The starting design, an antibody Fv, had no reliably predicted position on its target, beta-2-microglobulin from Ictalurus punctatus. Binding was never measured, and all structures and outcomes described here were computed.

Target sequence: KESPPKIQVYSRNPGEFGKENTLICHVSDFHPPDITIDLLKNGEVIPNAEQTDLAFEKGWKFHLTKSVSFTPTSNDKFTCRVRHLKETKNISWEPDM

Starting design: VH: QVQLQESGPGLVKPSETLSLTCTVSGFSLSDYYWHWVRQAPGKGLEWLGVILTGKPTIYNTPFTSRLTISVDTSKNQFSLKLSSVTAADTAVYYCARGTPDDGFHWGQGTLVTVSS VL: EIVLTQSPDFQSVTPKEKVTITCRASQSIDDFLHWYQQKPDQSPKLLIKHATTLESGIPSRFSGSGSGTDFTLTINSLEAEDAATYYCQQTYSSPITFGQGTKLEIK

In silico complex, binder last:
């Protein structure tokens, strides 16, 4: 049974501009497991992102986390782009958290 | 009825790579989830991993560094490679079909012995 | 990882008697519990899927019950051909795990 992903985008530390941090995108509750997760800076894929091993819980609902080091500035836009079953979702990182 | 047949060498030397192939008839690989399970002589069943619709593989944690599961859709086959084997990897290896809605349907199994 | 613990490990049983095998999960797995029969030198055979659903072609003397953490496989009126090792399996969460097995012998 198909299930669309739930997407959460956040940083490891408070989003202070000019300070090195980690951008995190956690994607959960999806099925089937075919999925593409990209972390973007101003629309371009950030290189060297790491992704957790695929796993499932609660009867074959899958979850993945993708993360990358970054240093945010006030002029930069960071998003998590998730492609699942030919649907594309873009979720922006909100630094004032 | 699902037909799964394991094939590969029955004897593998320590430190080498164990390589097995499961040939599937009656079903397309893209329609189901394809598993490898093993059973050491006189022991219980140990799940190794699953490949899902030709896309991301899930491995049992102890095997993540040594195990590769892959698919050849043109031959309707999926394969297992386990590197750096020891005597502890001696087992009957089974391929199986399984889905969230159904239990496993198993191949015949093939014994692989790791010995000098 | 979800551990499945079967009881008993071994049972010697007289034909036509009722046999009960239990499987306890270390956490709730809803009904994602399956039962298999394995005879010597054979692959496991699916008996019961999703705790209670009898697989097609399996004799009706086999039944399953339970949900959550406690599950039971029952064989009503045991037959000689039922001598085998029985395994429970959970498919609720990865990694998929099996119980340690229950060996039934016929006396």
């Amino acid at each position: 049974k198909e299930s669309p992903p739930k997407i959460q985008v956040y940083s490891r530390n408070p989003g202070e501009f000019g300070k090195e941090n980690t951008l995190i995108c956690h994607v959960s509750d999806f099925h089937p497991p075919d999925i593409t997760i990209d972390l973007l800076k101003n629309g371009e894929v950030i290189p060297n992102a790491e992704q957790t091993d695929l796993a499932f819980e609660k009867g074959w609902k899958f979850h993945l986390t993708k993360s990358v080091s970054f240093t945010p500035t006030s002029n930069d836009k960071f998003t998590c782009r998730v492609r699942h079953l030919k649907e594309t979702k873009n979720i922006s990182w909100e630094p004032d958290m | 009825q699902v037909q799964l047949q394991e094939s590969g060498p029955g004897l593998v030397k320590p430190s080498e790579t164990l390589s097995l192939t499961c040939t599937v008839s009656g079903f397309s690989l893209s329609d189901y989830y394809w598993h490898w399970v093993r059973q050491a002589p006189g022991k219980g069943l140990e799940w190794l991993g699953v490949i899902l619709t030709g896309k991301p593989t899930i491995y049992n944690t102890p095997f993540t560094s040594r195990l590769t599961i892959s698919v050849d859709t043109s031959k309707n086959q999926f394969s297992l490679k386990l590197s750096s084997v020891t005597a502890a990897d001696t087992a009957v290896y089974y391929c199986a079909r399984g889905t969230p809605d159904d239990g496993f349907h198993w191949g015949q199994g093939t014994l692989v012995t790791v010995s000098s | 990882e979800i551990v499945l613990t079967q009881s008993p490990d071994f049972q010697s049983v007289t034909p036509k008697e009722k046999v009960t095998i239990t499987c306890r999960a270390s956490q709730s797995i809803d009904d994602f519990l399956h039962w298999y029969q394995q005879k010597p030198d054979q692959s496991p055979k699916l008996l019961i899927k999703h705790a209670t659903t009898l697989e097609s072609g399996i004799p009706s003397r086999f039944s399953g019950s339970g949900s959550g953490t406690d599950f039971t496989l029952t064989i009503n009126s045991l037959e000689a051909e039922d001598a085998a090792t029985y395994y429970c399996q959970q498919t609720y969460s990865s990694p998929i795990t099996f119980g340690q097995g229950t060996k039934l012998e016929i006396k």

Binder residues are marked VH or VL, and unmarked residues belong to the target. Numbering is sequential along each chain. Each mutant was built from the template, meaning the best design up to that point.

## VL F32I

VL F32, in CDR-L1, had no assignable contacts in the uncertain starting pose. The VL F32I mutant was predicted to outperform the starting design and became the template. The isoleucine made no consistent contact with the target, leaving the gain unexplained.

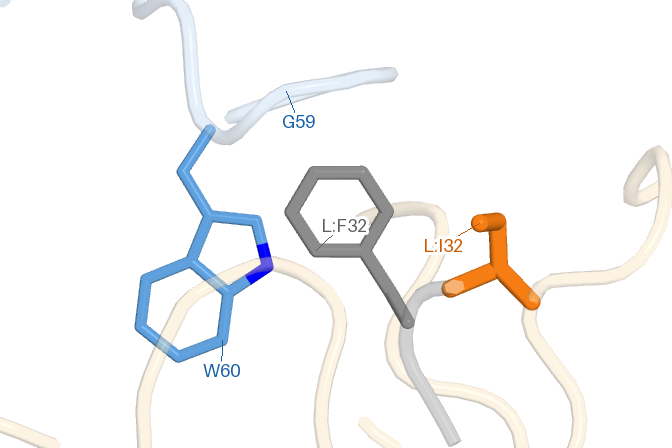
VL F32I, with the old side chain in gray, the new one in orange, and target G59 and W60 in blue. Throughout, dashed lines are the polar contacts of just the one model drawn; the text follows the consensus of the predictions, so the two can differ.

## VH P56Y

VH P56, in CDR-H2, rested against P33 and D34. The predicted effect of tyrosine was favorable, and the mutation was kept. Tyrosine retained both contacts and hydrogen-bonded to D34. VH K55 left the target, VH L52 met P33 and F62, and VL Y92 formed a backbone hydrogen bond with G59. Removing the rigid proline may have let the loop settle differently.

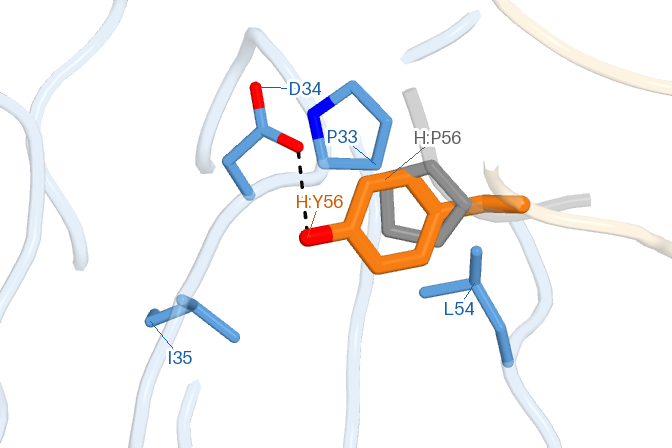
VH P56Y with target P33, D34, I35 and L54.

## VL S94E

VL S94, in CDR-L3, lay against F56 and hydrogen-bonded to its backbone through both main chain and side chain. The computed outcome for glutamate was strongly negative, and the template stood. Glutamate still touched F56 but lost the hydrogen bonds, while VH I58 lost L54 and F62. The longer side chain probably did not fit this close backbone pairing.

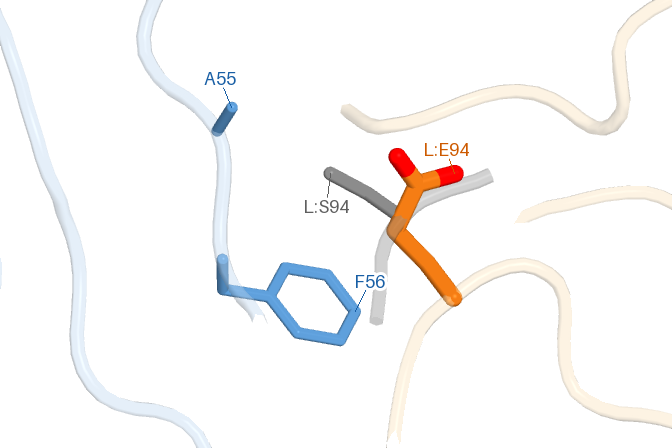
VL S94E with target A55 and F56.

## VH G98N

VH G98, in CDR-H3, had no persistent target contact. The asparagine mutant was predicted to be the stronger binder and became the template. Asparagine only grazed W60, and VH H35 lost its contact with that residue, so the contacts did not explain the improvement.

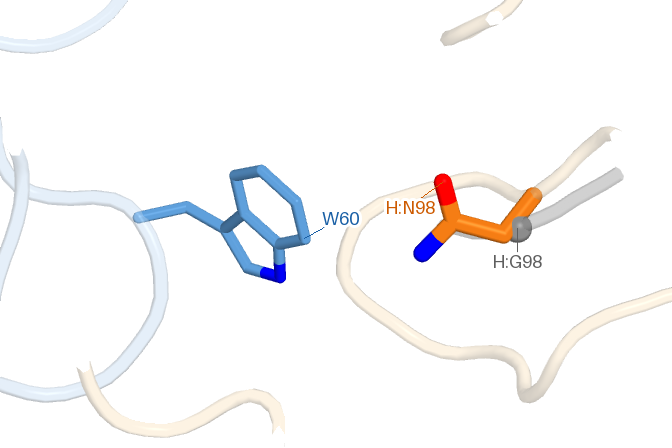
VH G98N with target W60.

## VL I32F

VL I32, which brushed K58 and G59, was returned to phenylalanine. The modelled hold on the target was essentially unchanged, and isoleucine stayed. The ring lay against G59 and W60, and VH D101 gained a salt bridge with K1, but VH Y33 lost its hydrogen bond to H31. Isoleucine's earlier advantage apparently depended on the surrounding design.

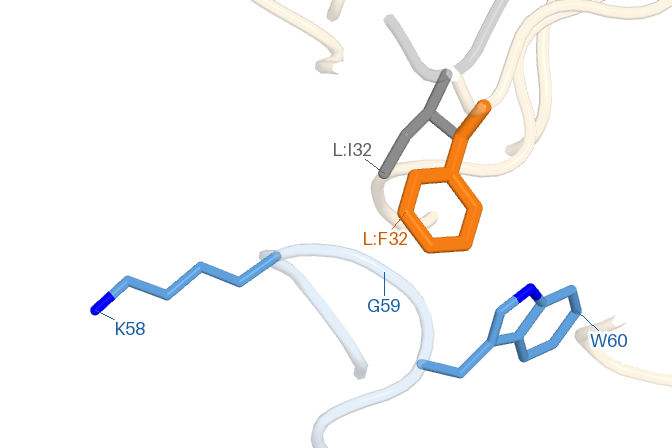
VL I32F with target K58, G59 and W60.

## VL T91I

VL T91, in CDR-L3, contacted W60. Compared with the isoleucine mutant, the template was probably the better predicted binder and was retained. Isoleucine reached both F56 and W60, while VL I96 lost W60. The larger side chain may have crowded its neighbor.

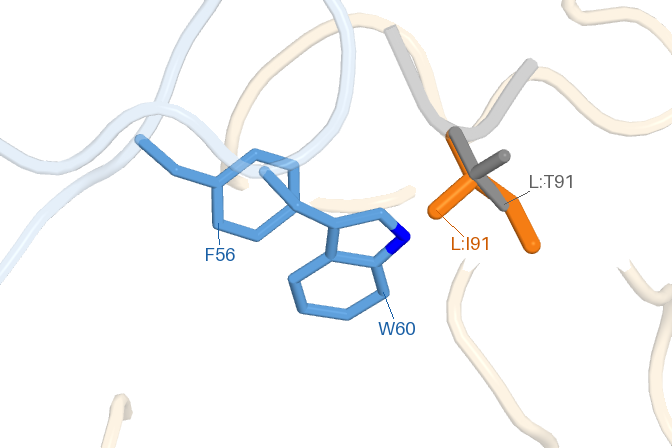
VL T91I with target F56 and W60.

## VH Y33I

VH Y33, in CDR-H1, hydrogen-bonded to H31 and leaned on W60. The predicted effect of isoleucine was severely detrimental, and the mutation was dropped. Contact with W60 survived, but the bond to H31 disappeared, as did the one between VL Y92 and G59. The position likely needed tyrosine's reach and hydroxyl group.

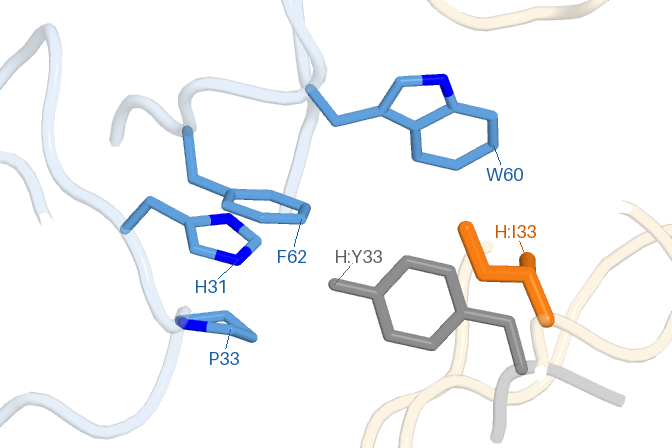
VH Y33I with target H31, P33, W60 and F62.

## VL T91V

VL T91, still against W60, was changed to valine. The computed outcome was slightly positive, and this mutant became the template. Valine made only glancing contact with F56, G59 and W60. Being nonpolar and about the size of threonine, it may have suited these aromatic surroundings without isoleucine's bulk.

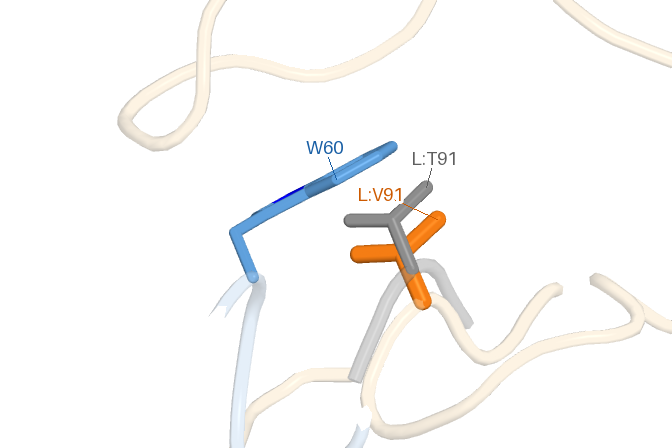
VL T91V with target W60.

## VH P100E

VH P100, in CDR-H3, sat against W60. The glutamate mutant was predicted to be a much weaker binder and was discarded. A backbone hydrogen bond to W60 replaced the packing, while VH Y33 lost its bond to H31 and VH L52 shifted from P33 and F62 to W60. A flexible, charged residue was probably a poor substitute for a nonpolar ring beside tryptophan.

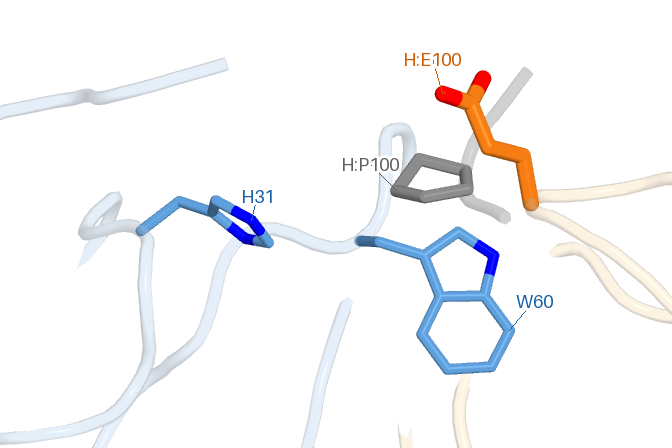
VH P100E with target H31 and W60.

## VL I32F alongside VL V91

VL I32, lightly touching K58 and G59, was again changed to phenylalanine. The predicted grip on the target stayed about the same, and the template was kept. The ring met G59, and VL V91 gained contact with W60 as VL I96 lost it, suggesting an even trade.

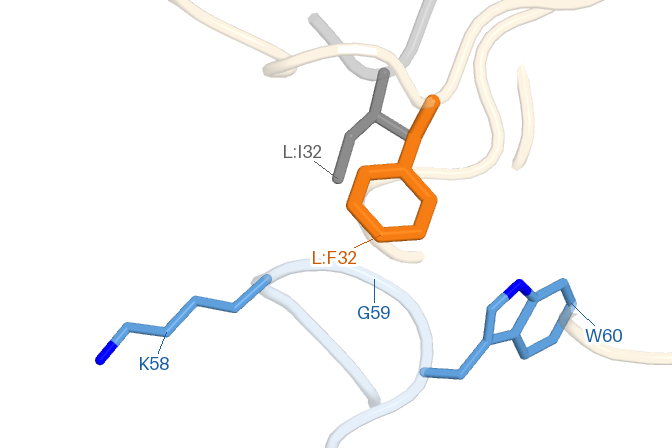
VL I32F with target K58, G59 and W60.

## VL S94D

VL S94, hydrogen-bonded to the F56 backbone, was changed to aspartate. The mutant was predicted to roughly match the template and was not adopted. Aspartate preserved the hydrogen bonds and touched A55 as well as F56. Glutamate's penalty therefore probably arose from length rather than charge.

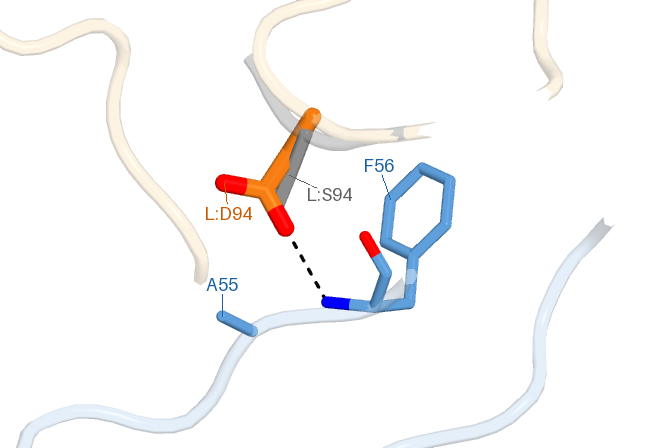
VL S94D with target A55 and F56.

## VL S93R

VL S93, in CDR-L3, lay against E57. The computed effect of arginine was neutral, and serine stayed. Arginine kept the contact and added a salt bridge with E57, whose benefit may have been offset by the cost of shedding water and ordering a long side chain.

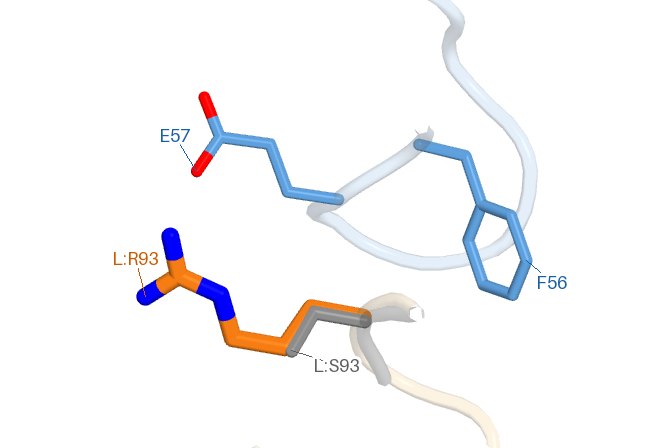
VL S93R with target F56 and E57.

## VL I32H

Histidine replaced VL I32, which skimmed K58 and G59. The computed outcome was flat, leaving the template in place. Histidine rested on G59 and VL V91 engaged W60, but these contacts apparently added little.

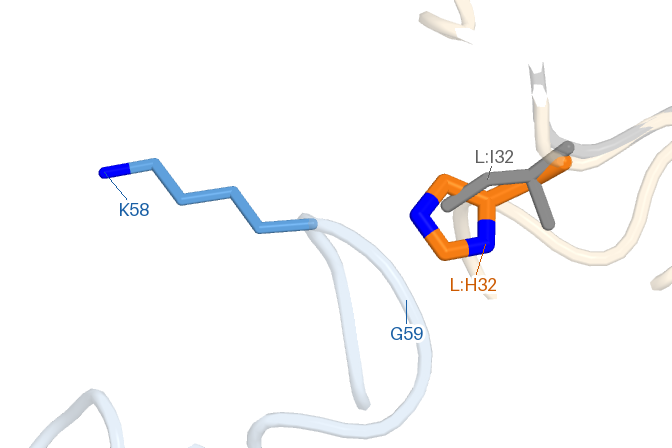
VL I32H with target K58 and G59.

## VL S93M

VL S93, in contact with E57, was changed to methionine. The mutant was predicted to be neither stronger nor weaker and was set aside. Methionine touched E57 as serine had, suggesting that side-chain identity mattered little here.

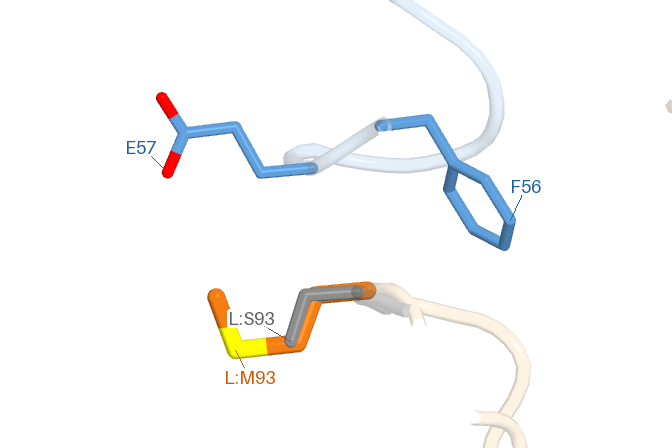
VL S93M with target F56 and E57.

## VH Y56G

VH Y56 covered P33, D34 and L54 and hydrogen-bonded to D34. With glycine in its place, the modelled hold was about the same, and tyrosine was retained. Glycine scarcely reached L54, while VH I58 gained A55 and VL V91 gained W60. The earlier gain here thus probably owed more to losing proline than to adding tyrosine.

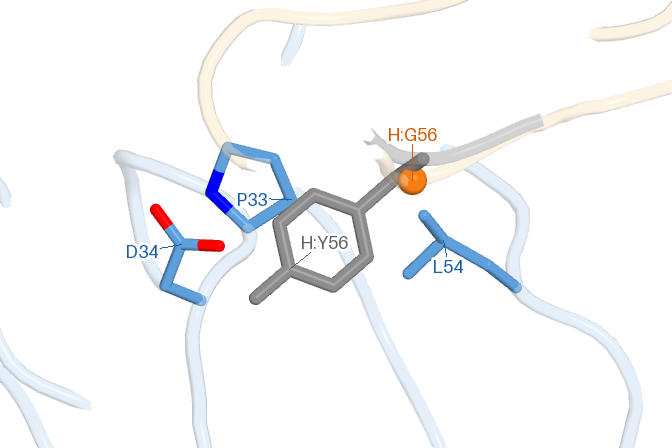
VH Y56G with target P33, D34 and L54.

## VL I32Y

VL I32, at the fringe of K58 and G59, was changed to tyrosine. The mutant was predicted to bind about as well as the template, which stood. Tyrosine contacted G59 and W60, and VL V91 took over from VL I96 against W60, again suggesting an exchange without net benefit.

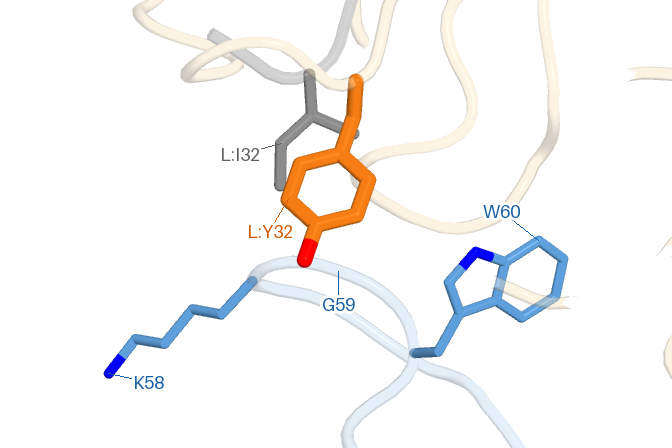
VL I32Y with target K58, G59 and W60.

## The best design and what the predictions favored

The best design combined VH P56Y, VH G98N, VL F32I and VL T91V. It was predicted to bind far better than the starting design, through a confidently modelled interface.

Final design: VH: QVQLQESGPGLVKPSETLSLTCTVSGFSLSDYYWHWVRQAPGKGLEWLGVILTGKYTIYNTPFTSRLTISVDTSKNQFSLKLSSVTAADTAVYYCARNTPDDGFHWGQGTLVTVSS VL: EIVLTQSPDFQSVTPKEKVTITCRASQSIDDILHWYQQKPDQSPKLLIKHATTLESGIPSRFSGSGSGTDFTLTINSLEAEDAATYYCQQVYSSPITFGQGTKLEIK

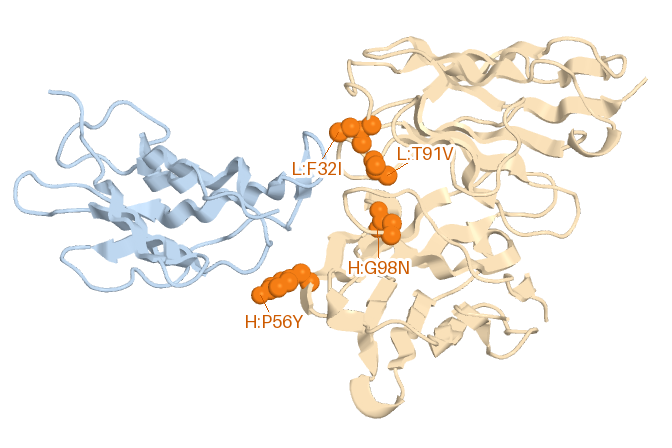
The final complex, with the target in pale blue, the binder in pale orange, and side chains that differ from the start as orange spheres.

The predictions favored nonpolar packing around the target's F56, W60 and F62, combined with backbone hydrogen bonds from CDR-L3. VH Y33, VH P100 and VL I96 surrounded W60, VH L52 covered P33 and F62, and VH I58 covered L54, F56 and F62. VL Y92 paired with the backbone of K58 and G59, and VL S94 with that of F56. Among these, VH L52, VH I58, VL Y92 and VL I96 were never varied, so their roles rested on contacts alone.

The preferred side chains were tyrosine at VH 33 to bond with H31, proline at VH 100, and a short polar residue, serine or aspartate, at VL 94. Asparagine was favored over glycine at VH 98, and valine had a slight edge at VL 91. VH 56 accepted tyrosine or glycine. Once the interface had formed, VL 32 and VL 93 tolerated every residue tried, and extra contacts there brought no predicted gain. The predictions argued strongly against isoleucine at VH 33 and glutamate at VH 100 or VL 94, plainly against proline at VH 56, and tentatively against isoleucine at VL 91.